# A nanobody against an Rrf2 family regulator

The nanobody covers a mostly helical surface of an Rrf2 family transcriptional regulator from Candidatus Beckwithbacteria, where a patch of leucine and alanine lies among lysines and an arginine. All structures here are computed, and every effect on binding is judged from those models rather than measured.

Target sequence: MLKISREADLGLLLMAELCSKKSLSLFEWTREKKLPYRFLSKIAGKLKLAGLIKSREGREGGYWLNKKVTVGQIFKAIEGEKGVVACLQGQPCIAKKFCQQRKILFKLNQTLEKQLNQMRLEDLCH

Starting nanobody, numbered sequentially along its chain: QVQLVESGGGSAQPGGSLRLSCAVSGSGITKGPMGWFRQAPGKQRELVARINLFFGETNYADSVKGRFTISRDNGWNTVYLQSNSLKPEDSAVYYCNVDAFDLDRIRLYEYWGQGTQVTVSS

Here is the predicted structure of the unmutated complex.
Amino acid sequence: MLKISREADLGLLLMAELCSKKSLSLFEWTREKKLPYRFLSKIAGKLKLAGLIKSREGREGGYWLNKKVTVGQIFKAIEGEKGVVACLQGQPCIAKKFCQQRKILFKLNQTLEKQLNQMRLEDLCH
Amino acid sequence: QVQLVESGGGSAQPGGSLRLSCAVSGSGITKGPMGWFRQAPGKQRELVARINLFFGETNYADSVKGRFTISRDNGWNTVYLQSNSLKPEDSAVYYCNVDAFDLDRIRLYEYWGQGTQVTVSS
């Protein structure tokens, strides 16, 4: 069974919240929803580094979307070079020795990335 | 403790080519936008080319479009600048630059190489 990492799951939750709000205090939102503030701060840093969100310090600060994004972009910003299929990204993988299995896993990863890059964040705001 | 190792600078004739490389290493960081700036004597440092390591999106100064190509390796550890059709006005010190996120400090940092000279004879 393919699984989404905890980091990617929480990253998608954050991005969906930002889509439905003008701006977001990460501290207040995580406190209200009983979410892990420091872990989400790391996720927000990755999303900001990738250019998907912006932030401003101070009382009227917070985080907000920088542009329209897809789910694929969100996952890429969080997972980086690892990709969706872990064994293609240097995780322990038996398929390393078998050419046909590696081709199947590469195709699977390409297909998933293509589909995820077609999934717009705005479809999750509701 | 991010380290930037630049290579590939030197001299060229007008119309010639050089390939610059910048290798980036460090633990506990996420690497993001990366690229090249340059500074000629008496001028301000200017962007040459930049690549978003996440998405492969590139951005070029107008003065180098069509002549320079930025690329990355599959491991996101090295960025290349293929500099073709060199002109005397391309002579400058070229600086590698990377934006990175420090996972432990939860902070964005900007890192710079020491620079490499590119000289195109007039």

At the start, binder T30 and P33 in CDR1, F54 in CDR2 and L108 in CDR3 gather around target L49. CDR2 also covers target A50, L52, Q73, K76 and A77, while CDR3 runs along the helical stretch from target R38 to L49. Binder framework residue W76 rests against target K76, G80 and E81. Each candidate is made from the best design so far, the incumbent, and compared with it.

## The loops around target L49

The first candidate combines G32P and P33A in CDR1, where G32 grazes target L49 and P33 rests on it. The binder bearing both is predicted to fall far short of the incumbent. It cannot be placed reliably on the target. Shifting a proline may reshape the loop, but the two effects are not separated here.

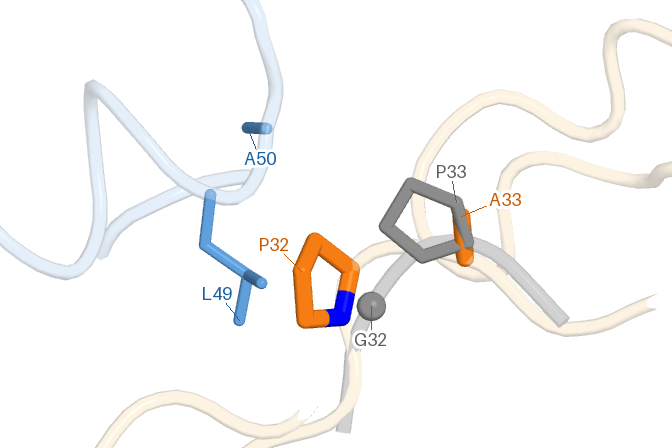
G32P and P33A overlaid on the earlier pose by target L49 and A50, with old side chains gray, new ones orange and target residues blue. In every panel, a dashed line is a polar contact in that particular model; the text follows the consensus of the predictions, so the two can differ.

F54L changes a CDR2 ring that lies against target L49, A50 and A77. For F54L, predicted binding is far lower. No dependable pose emerges. Leucine is still hydrophobic, so the patch probably needs the breadth or flat shape of phenylalanine.

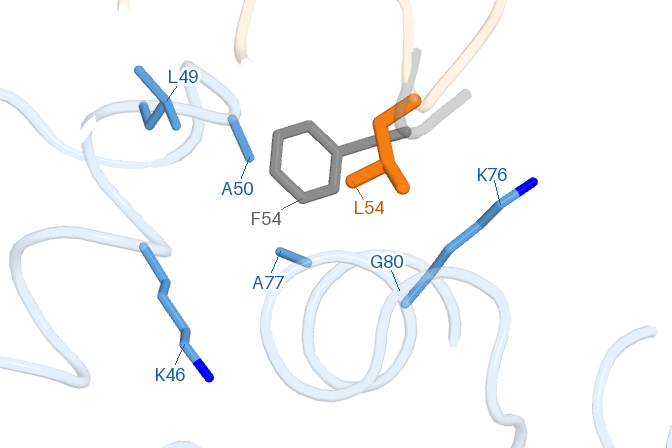
F54L among target K46, L49, A50, K76, A77 and G80.

L108I alters a CDR3 residue in contact with target K48 and L49. Modelled affinity after L108I improves, and this candidate becomes the incumbent. Isoleucine touches the same two residues, so the contacts alone do not explain the gain. Branching nearer the backbone may steady the loop.

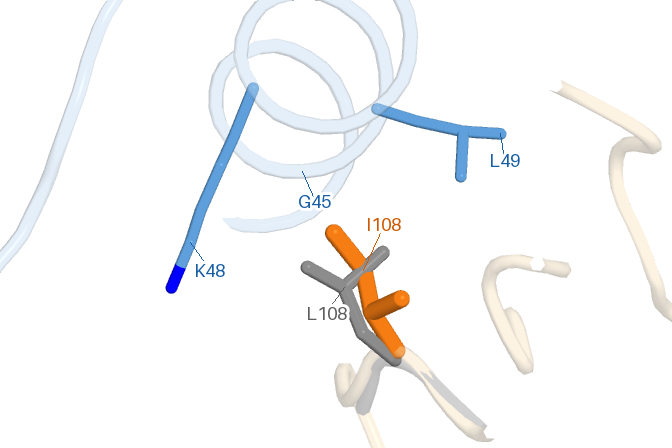
L108I beside target G45, K48 and L49.

E110D shortens a CDR3 side chain that has no lasting contact with the target. Set against the incumbent, this candidate is predicted to roughly match it and is not kept. Aspartate also stays clear of the target, which likely explains the indifference.

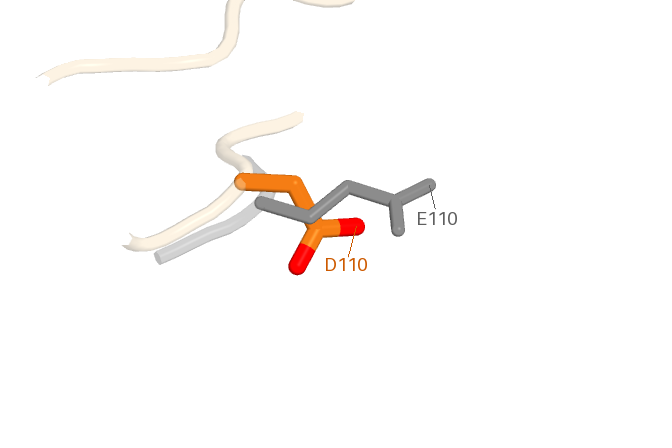
E110D, with no target residue close enough to draw.

K31V replaces a CDR1 lysine that only brushes target L49. Carrying K31V, the binder is expected to bind less well than the incumbent. Its placement is uncertain. So light a contact hardly accounts for the loss, and valine may instead disturb the loop's conformation.

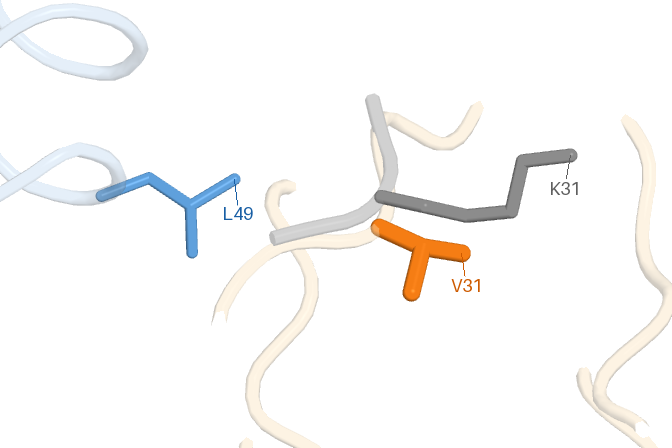
K31V near target L49.

T30D puts an acid where CDR1 threonine leans on target L49. The binder bearing T30D underperforms the incumbent by a wide margin in the predictions. The model settles on no clear pose, plausibly because a carboxylate is costly to bury against leucine.

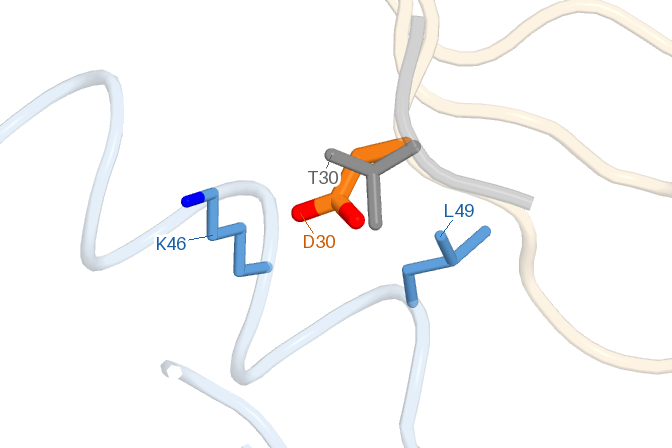
T30D overlaid on the earlier pose, with target K46 and L49.

P33A now comes alone, removing the CDR1 ring that sits on target L49. For P33A, computed binding is far lower. There is no trustworthy pose to inspect. This change suffices for a loss without G32P, perhaps because alanine favors an unsuitable shape in this version of the loop.

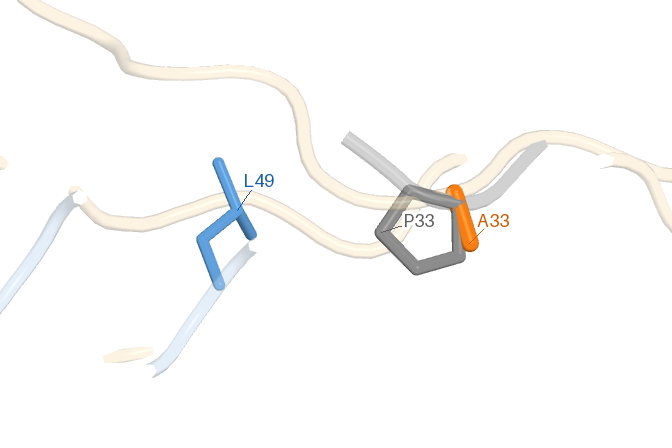
P33A overlaid on the earlier pose, next to target L49.

T30I and K31V together change the CDR1 residues that respectively press on and skim target L49. Predicted affinity after the pair is greatly reduced. The new contacts cannot be assigned. K31V is already unfavorable alone, so this result says little about isoleucine by itself.

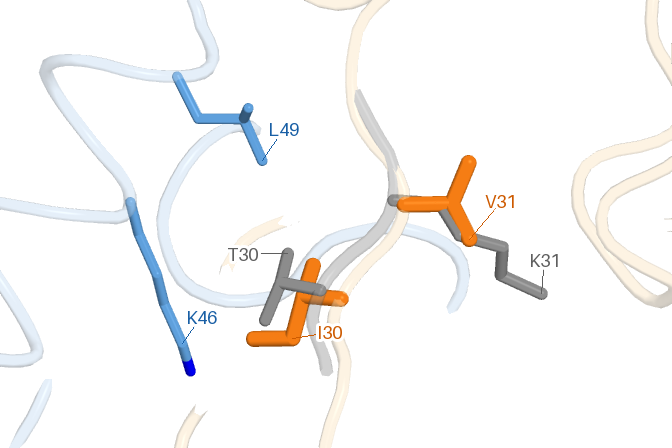
T30I and K31V overlaid on the earlier pose, with target K46 and L49.

## The target helix from K42 to L49

F101Y adds a hydroxyl to a CDR3 ring lying across target K42, G45 and K46. In computed binding, this candidate stands far below the incumbent. It finds no convincing position. Glycine lets a side chain come close to the helix, where the hydroxyl may lack room or a hydrogen-bond partner.

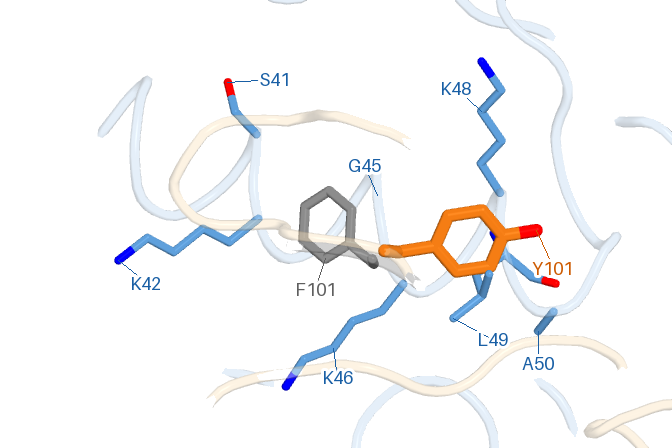
F101Y overlaid on the earlier pose, with target residues including K42, G45 and K46.

The next candidate pairs T30I with F101L. Binder T30 touches target L49, and binder F101 covers target K42, G45 and K46. Carrying both changes, the binder improves in predicted binding and becomes the incumbent, with L108I retained. Binder I30 reaches target K46 as well as L49, while binder L101 keeps target G45 and K46 but gives up K42. Both aliphatic side chains may fit well around the hydrocarbon part of target K46, though neither change can be credited alone.

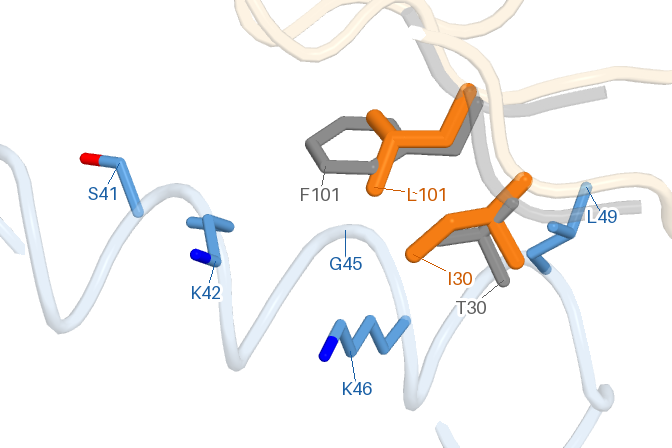
T30I and F101L with target S41, K42, G45, K46 and L49.

L101R exchanges that CDR3 leucine, which rests on target G45 and K46, for arginine. The binder bearing L101R is predicted to perform far worse than the incumbent. Its pose is unresolved. A long cation probably sits poorly among the target's lysines, and together with the tyrosine result this suggests a preference for a fully nonpolar side chain.

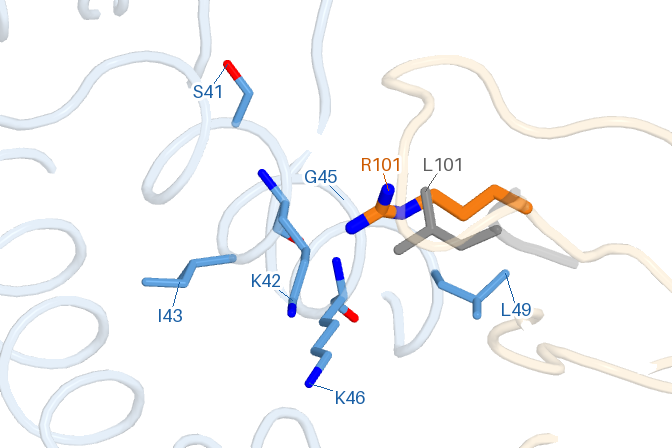
L101R overlaid on the earlier pose, with target residues including K42, G45 and K46.

P33S returns to the CDR1 proline against target L49. For P33S, modelled binding is higher, and the change joins the incumbent. Serine makes no persistent target contact, so contacts do not explain the gain. Its hydroxyl may support a loop shape that alanine does not. However, alanine was tested before T30I and F101L arrived, so the surroundings could also matter.

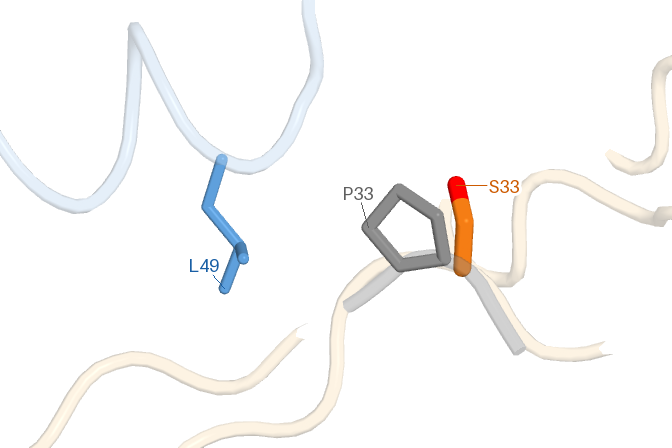
P33S near target L49.

## CDR3 and CDR2 across the site

R107K changes a CDR3 arginine that forms a salt bridge with target E57. Expected affinity after R107K is essentially unchanged, and arginine stays. Lysine holds no steady contact with the target, which suggests that the bridge contributes little, as is common for ion pairs exposed to water.

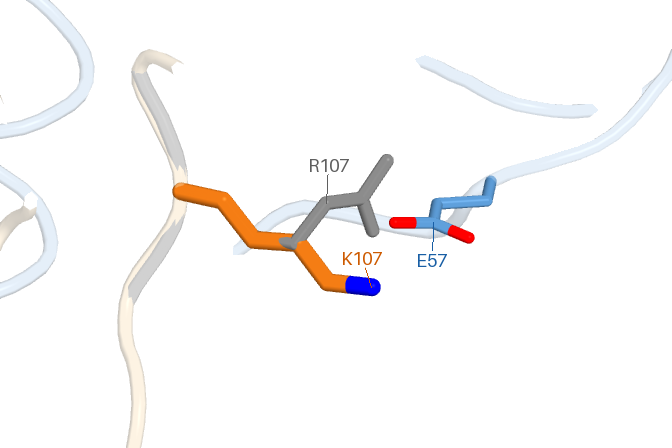
R107K with target E57.

F55P replaces a CDR2 ring that spans target A50, L52, Q73 and K76. Against the incumbent, this candidate is predicted to bind much more weakly. The modelling yields no reliable arrangement. Proline likely sacrifices broad packing while also constraining the backbone.

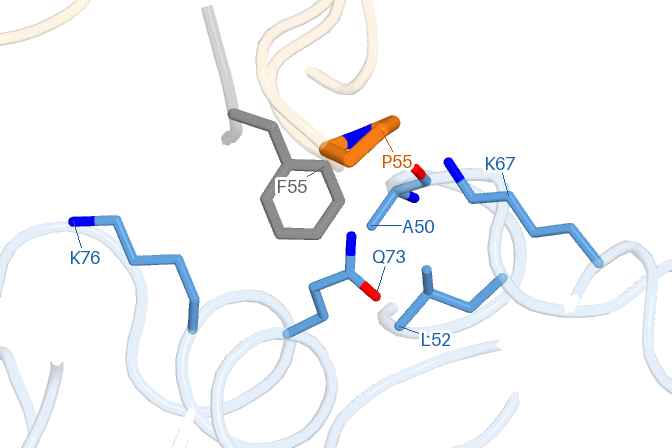
F55P overlaid on the earlier pose, with target A50, L52, K67, Q73 and K76.

L103D places an acid where a CDR3 leucine lies along target K42. Carrying L103D, the binder is impaired in predicted binding. Aspartate only just reaches that lysine and forms no salt bridge. Packing against the lysine's carbon chain seems to be worth more here than an opposite charge nearby.

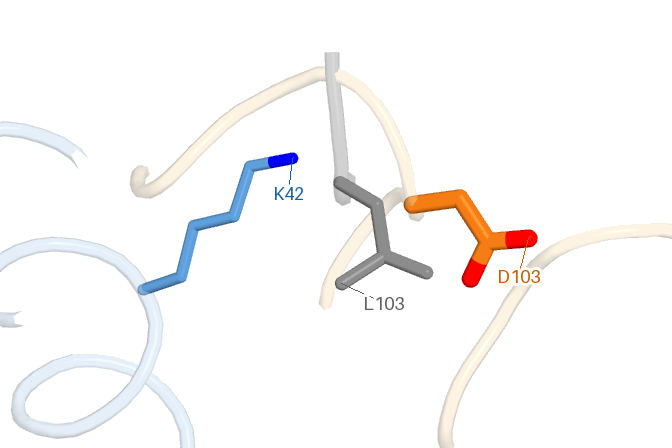
L103D beside target K42.

N52G removes a CDR2 side chain from a residue that hydrogen-bonds to the backbone of target A50. The binder bearing N52G falls far behind the incumbent in computed binding. No well-defined complex results. The lost bond and the added flexibility may both unsettle the loop that presents binder F54 and F55.

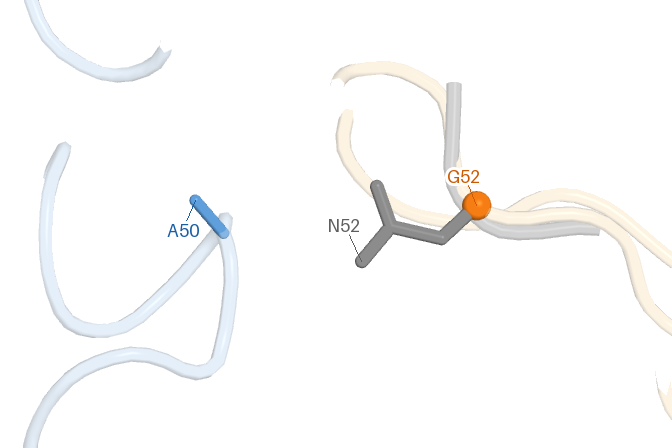
N52G overlaid on the earlier pose, next to target A50.

D99T removes a charge from a CDR3 position in faint contact with target L49. For D99T, predicted binding holds about steady, and the change is not adopted. Threonine's contact is just as faint, so this position probably adds little directly.

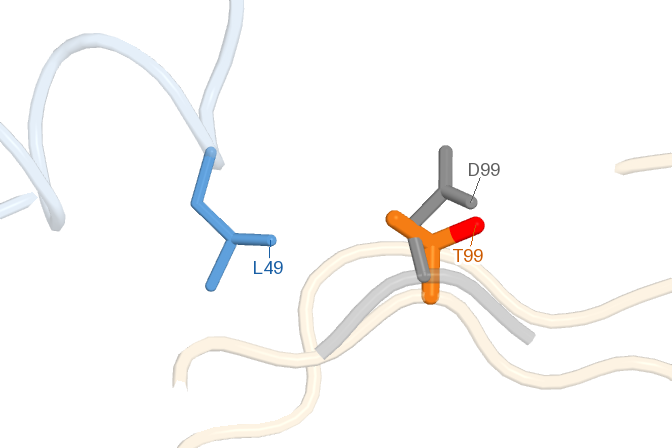
D99T near target L49.

## The whole interface

The best design overall carries T30I, P33S, F101L and L108I. It is predicted to bind far better than the starting nanobody, although its modelled interface is only moderately confident.

Final sequence: QVQLVESGGGSAQPGGSLRLSCAVSGSGIIKGSMGWFRQAPGKQRELVARINLFFGETNYADSVKGRFTISRDNGWNTVYLQSNSLKPEDSAVYYCNVDALDLDRIRIYEYWGQGTQVTVSS

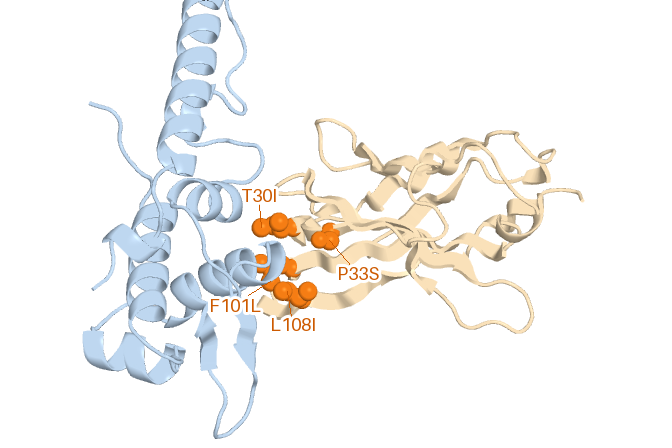
The final complex, with the target pale blue, the binder pale orange and the side chains that differ from the start as orange spheres.

The predictions favor a binder that surrounds target L49 and A50 with nonpolar side chains and packs against the neighboring lysines. In CDR2, that means phenylalanine at 54 and 55, with asparagine at 52 bonding to the target backbone. Along the target helix, they favor aliphatic binder residues: I30 and L101 as a pair, L103 and I108. Serine is favored at binder position 33 in this setting, despite having no steady contact.

The final model also includes packing by binder W76 and I106, a backbone hydrogen bond from binder D104 to target R38, and a salt bridge from binder E57 to target K67, none of them tested by a change. Binder positions 99, 107 and 110 each tolerate the one replacement tried.

The predictions argue against charge at binder positions 30, 101 and 103, even negative charge on this lysine-rich surface. They also disfavor tyrosine at 101, valine at 31, alanine at 33 in the original CDR1, and the smaller replacements tried at 52, 54 and 55.